# Reading antibody variants against ycf53

The target is the uncharacterized protein ycf53 from Cyanidium caldarium.

Target sequence: MNRIRFISLILNLDSCDSNIQEYSRLAYVHDLNKLMDENFVSLLLIILKLAKNSKRLQPTYHNVYLFNLLKSYALSEIDGYVLGHFSRGFVNTLMHYKNAQYETLESLLSANNFFEANKFTQQILLELAGEQSKQRNWMYFTDVHSINHQSVSDLNHLWELYSQGNFGFSIQKRIWISVNKNWKKFWKKIGWINSNSKWLKYPGEFMWAVNAPPGHLPLFNQLRGVYVLEFIFDYYL

Starting antibody Fv, numbered sequentially along each chain: VH: QVQLVQSGAEVKKPGASVKVSCETSGYTFTRYGISWVRQAPGHGLEWMGWISAYTGDTHYAQKLQGRVTMTTDTSTSTAYMELRSLRSDDTAVYYCARDEMLSENDFDYWGQGTLVTVSS VL: DIQMTQSPSSVSASVGDRVTITCRASQGISSWLAWFQHKPGKAPKLLIYSASSLQSGVPSRFSGSGSGTDFTLTISSLQPEDFATYYCQQFVNYPLTFGQGTRLEIK

Backbone model:
Amino acid sequence: MNRIRFISLILNLDSCDSNIQEYSRLAYVHDLNKLMDENFVSLLLIILKLAKNSKRLQPTYHNVYLFNLLKSYALSEIDGYVLGHFSRGFVNTLMHYKNAQYETLESLLSANNFFEANKFTQQILLELAGEQSKQRNWMYFTDVHSINHQSVSDLNHLWELYSQGNFGFSIQKRIWISVNKNWKKFWKKIGWINSNSKWLKYPGEFMWAVNAPPGHLPLFNQLRGVYVLEFIFDYYL
Amino acid sequence: QVQLVQSGAEVKKPGASVKVSCETSGYTFTRYGISWVRQAPGHGLEWMGWISAYTGDTHYAQKLQGRVTMTTDTSTSTAYMELRSLRSDDTAVYYCARDEMLSENDFDYWGQGTLVTVSS
Amino acid sequence: DIQMTQSPSSVSASVGDRVTITCRASQGISSWLAWFQHKPGKAPKLLIYSASSLQSGVPSRFSGSGSGTDFTLTISSLQPEDFATYYCQQFVNYPLTFGQGTRLEIK
Repeated sequence: MNRIRFISLILNLDSCDSNIQEYSRLAYVHDLNKLMDENFVSLLLIILKLAKNSKRLQPTYHNVYLFNLLKSYALSEIDGYVLGHFSRGFVNTLMHYKNAQYETLESLLSANNFFEANKFTQQILLELAGEQSKQRNWMYFTDVHSINHQSVSDLNHLWELYSQGNFGFSIQKRIWISVNKNWKKFWKKIGWINSNSKWLKYPGEFMWAVNAPPGHLPLFNQLRGVYVLEFIFDYYL
Repeated sequence: QVQLVQSGAEVKKPGASVKVSCETSGYTFTRYGISWVRQAPGHGLEWMGWISAYTGDTHYAQKLQGRVTMTTDTSTSTAYMELRSLRSDDTAVYYCARDEMLSENDFDYWGQGTLVTVSS
Repeated sequence: DIQMTQSPSSVSASVGDRVTITCRASQGISSWLAWFQHKPGKAPKLLIYSASSLQSGVPSRFSGSGSGTDFTLTISSLQPEDFATYYCQQFVNYPLTFGQGTRLEIK
């Protein structure tokens, strides 16, 4: 990888047909370390700031990962100033999400704090479902009808982007359809039940890292029935 | 106002069975699981297993697998634990505890305990 | 199985004292540890969950800390009602396991 291709990837100008998740985990990270110096990091951050002002930059698995990585190399006062323009979060800044809670969710996801991101996702869904769901701290099946479609889509988008396409309700839906909507096969495939068909112990037996089974996160209350999750899959995604 | 009320003390002979009840009130029974924990005289607490009140799914400690059965009756909001082939080292106080199973604060409410004495 | 080892096995203290109880896990359990108070003839009571989070209705003189393998329960100023046995418990893996207990006695 060279610096020109790096800039192309971060600006989403390169139509990549390779396995981006595998490429970014193994080859991509190794190549980045060879390219990074203080001046190149600062240049990339300035390029991203200018690109966001063009309104054509869209968040992708690629540039979300790269932005997080660039933050880890940022050492100068110039870097700190440029990063300040993304203080709401990279995706929130580019997509202009209206719900301020999505800034907190993005912060948790960008820090790989999937445990807290999962808990916060449950809180967001309860608040979106209405005051009674929030007060009870759980959702009646009819409360799901009050949730705004765009809010679910935005929530799912953050999960997809910060997991390199491994997590999110949309990934869960794809897997659910792939097993002909069989819930027990679905639970096993996303890793919520073990090989003996026993539920995993929350929180310690669940995996809070990007290497978890596809669709493993966010968790949903599988012990209170499937209606809410099925409705999300059928009507909001 | 959450309460878990257990059945009374029992005296059993080796080889017998015991069934302890745990009647719950003050919350939605099917939204939680029930774990069973015991304490033998002079010993600490030992987790025995749990049951989901909604699905009926169970998970038993391997030590007790084959000797324990946990059930629920949703019409009475009551959980049951049956321990078979009793031995003298099964003498203990048996507790039920509410188990949220998707929360960080498991065992937030407990029953008062049921003494089971196994003696010849 | 994850073994939980508490120390000391007993503590003698006076009202107003600060008491510290430790718990060691046989392997890393992150912060997935709870503390319980148990008085004779009564049910155990949850004090602390997730190593440091105070359960609703528990007085603020109780606090927990630690992560990984080493955990601490602290009572900042003992009250007469705090004399009890205290247990730590991991909730990472089945079987769920408890420490052997620490008895807190009046001096």

Every structure and outcome here reflects a computed view of the interface, not a laboratory measurement.

## 1. VH Y54L, VH H59M and VL F91L

The prediction for this trio against ycf53 is strongly unfavorable. In the starting design, VH Tyr54 rests on target Gly225, VL Phe91 rests on target Pro203, and VH His59 grazes target Lys198 and Trp199. The variant has no reliable placement. Losing two aromatic rings may cost packing, but no single change can be blamed. The starting design remains the incumbent, the best so far.

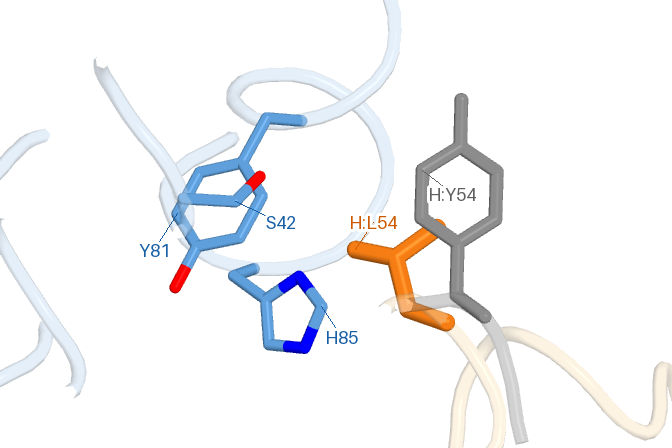
VH Y54L near target Ser42, Tyr81 and His85, with the old binder overlaid on the new pose (old side chain gray, new orange, target residues blue). These views use one predicted model apiece and draw its polar contacts as dashes; the discussion ignores those that don't recur across predictions.

## 2. VH R31S, VH H59N and VL F91Y

This combination is a predicted gain for binding. In CDR-H1, VH Ser31 keeps arginine's contacts with target Trp138 and Arg224 and adds a backbone hydrogen bond to the latter. Removing a positive charge beside that target arginine may help, though the changes are not separated. VH Asn59 only brushes target Lys198, VL Tyr91 stays on target Pro203, and VL Asn93 now meets target Glu205. All three changes carry forward.

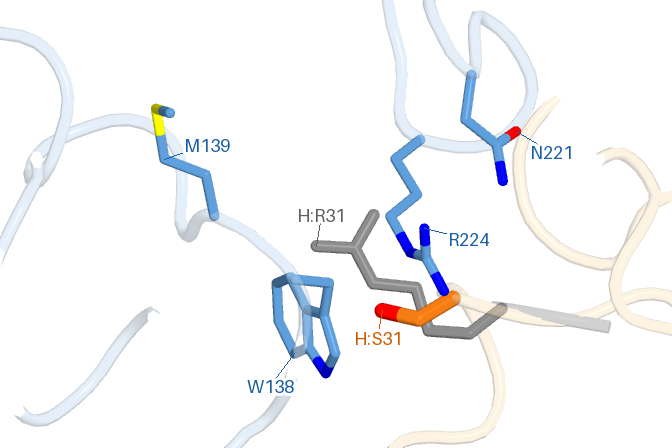
VH R31S with target Trp138, Met139, Asn221 and Arg224.

## 3. VL N93Q

Versus the incumbent, VL N93Q is predicted to bind about equally well. Either amide lies against target Glu205 from CDR-L3, so the extra methylene seems to offer little. New contacts elsewhere, VH Tyr32 with target Arg224 and VH Met101 with target Asn221, bring no clear advantage. VL Asn93 stays.

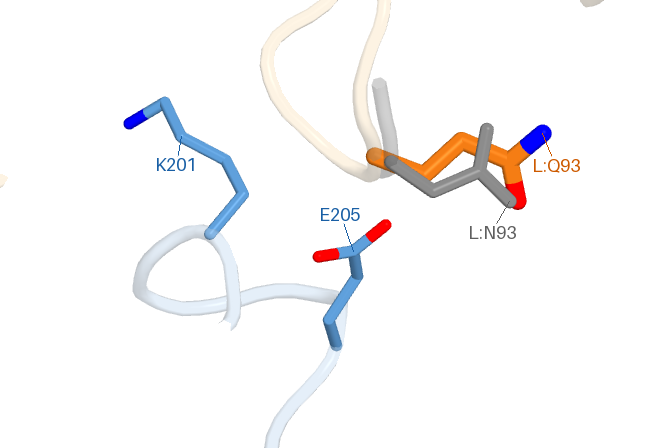
VL N93Q with target Lys201 and Glu205.

## 4. VL Y91F and VL L96R

Modelled binding deteriorates sharply after VL Y91F and L96R. In the incumbent, these CDR-L3 positions touch target Pro203 and Lys201, respectively; the variant cannot be placed with confidence. Arginine beside a lysine suggests charge repulsion, although the pair does not isolate that effect. Neither change is kept.

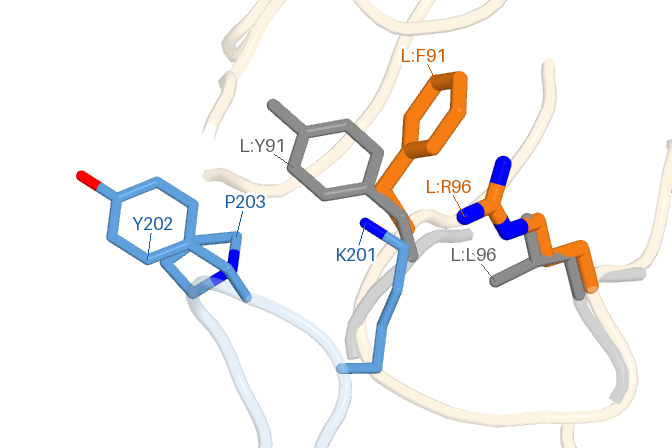
VL Y91F and L96R with target Lys201, Tyr202 and Pro203.

## 5. VH N59M

The predicted grip of the VH N59M variant loosens. Methionine in CDR-H2 settles against target Lys198 and Trp199, where asparagine hardly reaches the lysine. However, VH Asp57 loses its packing against target Trp199, VH Thr58 its backbone hydrogen bond to target Lys198, and VH Leu102 its contact with target Leu219. The longer side chain may gain its contacts at the expense of more useful ones. VH Asn59 stays.

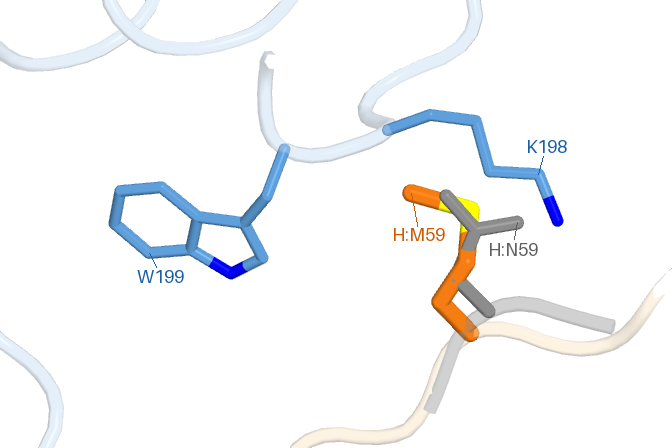
VH N59M with target Lys198 and Trp199.

## 6. VH T55Y

With VH T55Y in place, predicted binding rises. Threonine at this CDR-H2 position only skims target Gln222 and Leu223. Tyrosine lies against target Trp199 and Leu223 and hydrogen-bonds to the backbone of target Gln222. A long ring with a polar tip plausibly suits a nonpolar patch bordered by exposed backbone. The change is kept, although VH Leu102 loses touch with target Leu219 and Phe220.

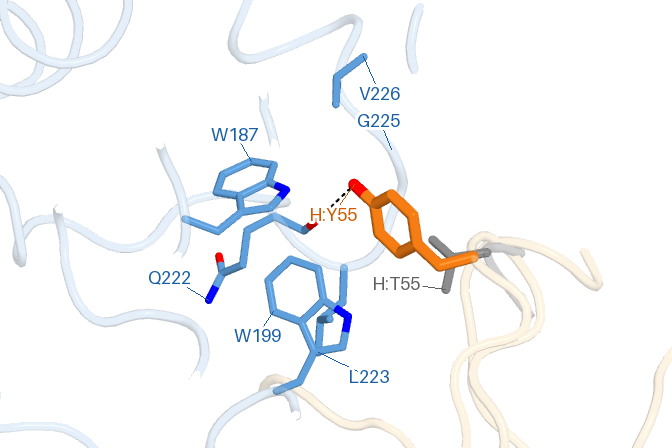
VH T55Y with target Trp187, Trp199, Gln222 and Leu223.

## 7. VH Y32F

For VH Y32F against ycf53, the prediction is essentially no effect. Tyrosine in CDR-H1 grazes target Trp138 and Arg224, while phenylalanine sits more fully on the tryptophan. Other contacts appear, including a salt bridge from VH Asp57 to target Lys184, without a net benefit. The hydroxyl seems dispensable, but the incumbent keeps VH Tyr32.

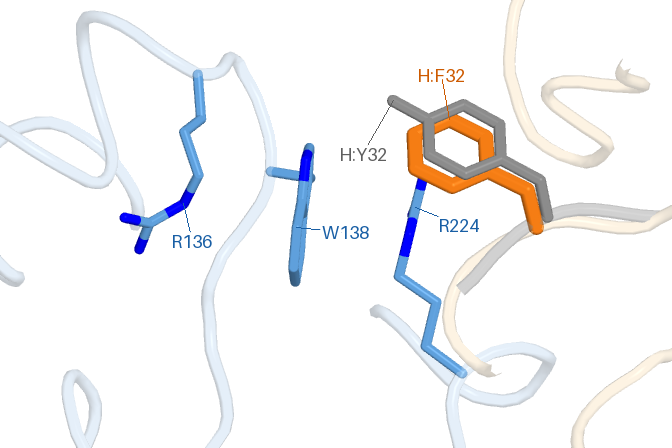
VH Y32F with target Arg136, Trp138 and Arg224.

## 8. VL V92N

VL V92N is a computed gain for binding. Valine in CDR-L3 makes only glancing contact with target Lys201, Gly204 and Glu205. With asparagine, a backbone-to-backbone hydrogen bond forms to target Glu205, and VH Leu102 also reaches target Gln222. Since the bond uses no side-chain atoms, replacing the beta-branched valine may work by letting the loop adopt a more suitable shape. The change carries forward.

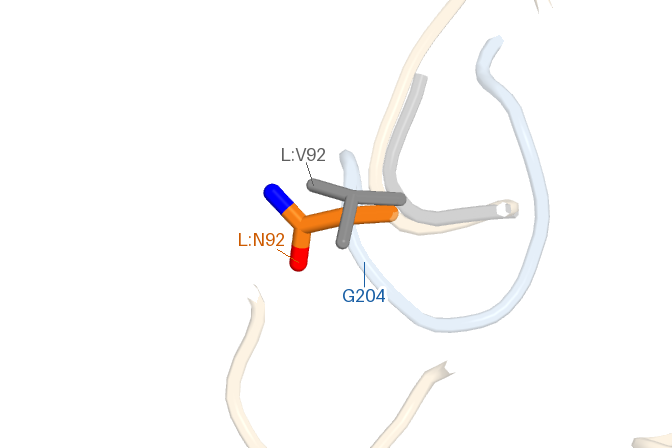
VL V92N with target Gly204.

## 9. VH M101F

Versus the incumbent, VH M101F is expected to bind far worse. Methionine in CDR-H3 rests on target Leu223, whereas the phenylalanine variant yields no trustworthy pose. That leaves no new contacts from which to explain the loss. The change is dropped.

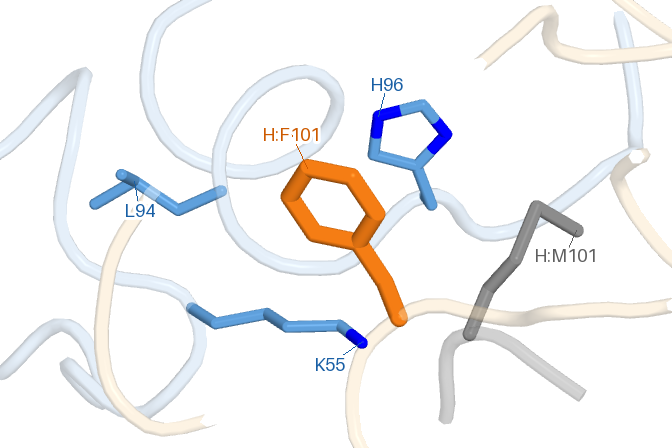
VH M101F near target Lys55, Leu94 and His96, with the old binder overlaid on the new pose.

## 10. VH E104V

Predicted binding deteriorates severely after VH E104V. This CDR-H3 glutamate lies against target Phe115 and forms a salt bridge with target Lys119. With valine, the binder's placement becomes uncertain. A short, uncharged side chain cannot pair with lysine, which is a likely reason for the loss. VH Glu104 stays.

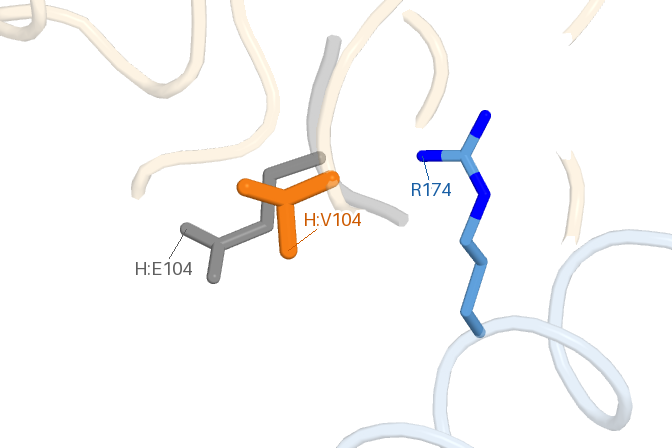
VH E104V near target Arg174, with the old binder overlaid on the new pose.

## 11. VH S31W

The modelled grip of the VH S31W variant loosens. Tryptophan preserves serine's contacts with target Trp138 and Arg224 and adds target Tyr140. Some contacts form elsewhere, but VH Thr28, Asp57 and Leu102 lose their packing against target Trp138, Trp199 and Gln222, respectively. Bulk here may shift the interface, consistent with the earlier gain when arginine gives way to serine, though the mixed contacts do not settle it. VH Ser31 stays.

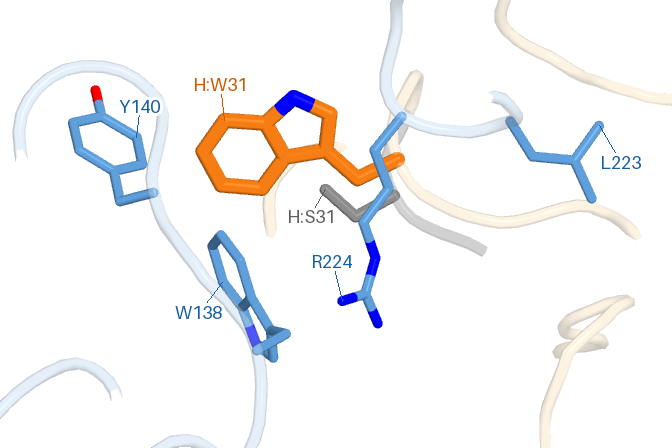
VH S31W with target Trp138, Tyr140, Leu223 and Arg224.

## 12. VH M101W

With VH M101W in place, computed binding rises. Tryptophan keeps methionine's contact with target Leu223 and adds target Trp192, Trp199, Phe206 and Asn221. It also hydrogen-bonds to the backbone of target Leu200.

Aromatic character alone cannot be the reason, since phenylalanine fares so poorly here. The indole's particular shape and its NH donor may together satisfy this largely aromatic pocket. The change joins the incumbent.

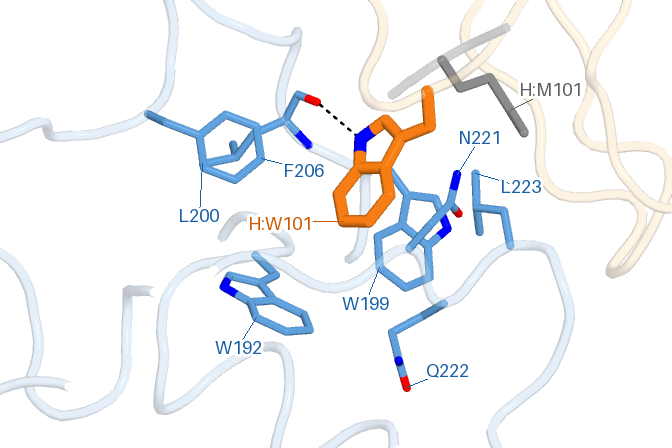
VH M101W with target Trp192, Trp199, Leu200, Phe206, Asn221 and Leu223.

## 13. VL Y91T and VL Y94Q

For this pair against ycf53, the prediction is no appreciable effect. VL Thr91 only skirts target Lys201 and Pro203, where tyrosine packs. VL Gln94 retains tyrosine's contact with target Lys201 and the backbone hydrogen bond to target Glu205. Gains elsewhere, including a hydrogen bond from VH Asn59 to the backbone of target Trp199, may offset the lost packing. Neither change is kept.

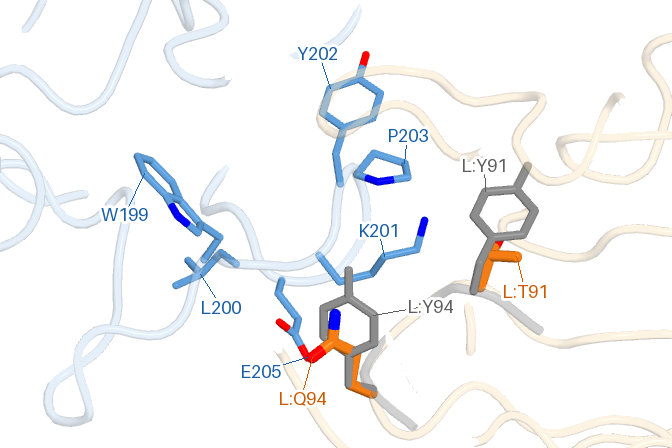
VL Y91T and Y94Q with target Trp199, Lys201, Pro203 and Glu205.

## 14. VL Y91F

VL Y91F is predicted to be roughly binding-neutral. Phenylalanine stays on target Pro203 but no longer packs against target Lys201, and VH Glu104 loses packing against target Phe115 and Lys119. The hydroxyl appears to matter little overall. This points to VL L96R as the likelier problem in variant 4, although the surrounding sequence differs. VL Tyr91 stays.

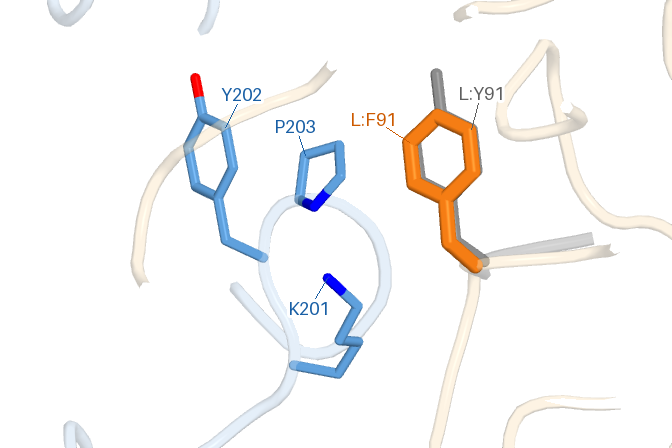
VL Y91F with target Lys201, Tyr202 and Pro203.

## What ycf53 wants from a binder

Variant 12 is the best overall and is predicted to bind far better than the start, with a confidently modelled interface. It carries VH R31S, T55Y, H59N and M101W, plus VL F91Y and V92N.

Final sequence: VH: QVQLVQSGAEVKKPGASVKVSCETSGYTFTSYGISWVRQAPGHGLEWMGWISAYYGDTNYAQKLQGRVTMTTDTSTSTAYMELRSLRSDDTAVYYCARDEWLSENDFDYWGQGTLVTVSS VL: DIQMTQSPSSVSASVGDRVTITCRASQGISSWLAWFQHKPGKAPKLLIYSASSLQSGVPSRFSGSGSGTDFTLTISSLQPEDFATYYCQQYNNYPLTFGQGTRLEIK

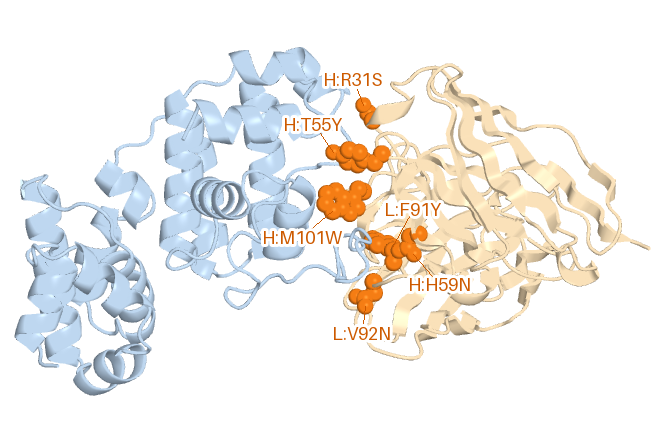
The whole final complex, with the target pale blue, the binder pale orange and side chains that differ from the start as orange spheres.

The predictions favor aromatic side chains that can also hydrogen-bond to the backbone around target Trp199 and Leu223: tryptophan at VH 101 and tyrosine at VH 55. VH Trp50, Tyr54 and Leu102 supply neighboring packing.

Around this center, the favored design pairs acidic residues with positive charges: VH Glu104 with target Lys119, VH Glu100 with target Arg224, and VH Asp106 with target Lys201. Only the first is probed by a change. The predictions also favor a small residue at VH 31 and asparagine at VL 92, both making backbone hydrogen bonds. VH 32 and VL 91, 93 and 94 tolerate some substitution.

They disfavor phenylalanine at VH 101, valine at VH 104 and probably arginine at VL 96 beside target Lys201. Tryptophan at VH 31 and methionine at VH 59 are also best avoided, since each adds local contacts yet lowers predicted binding.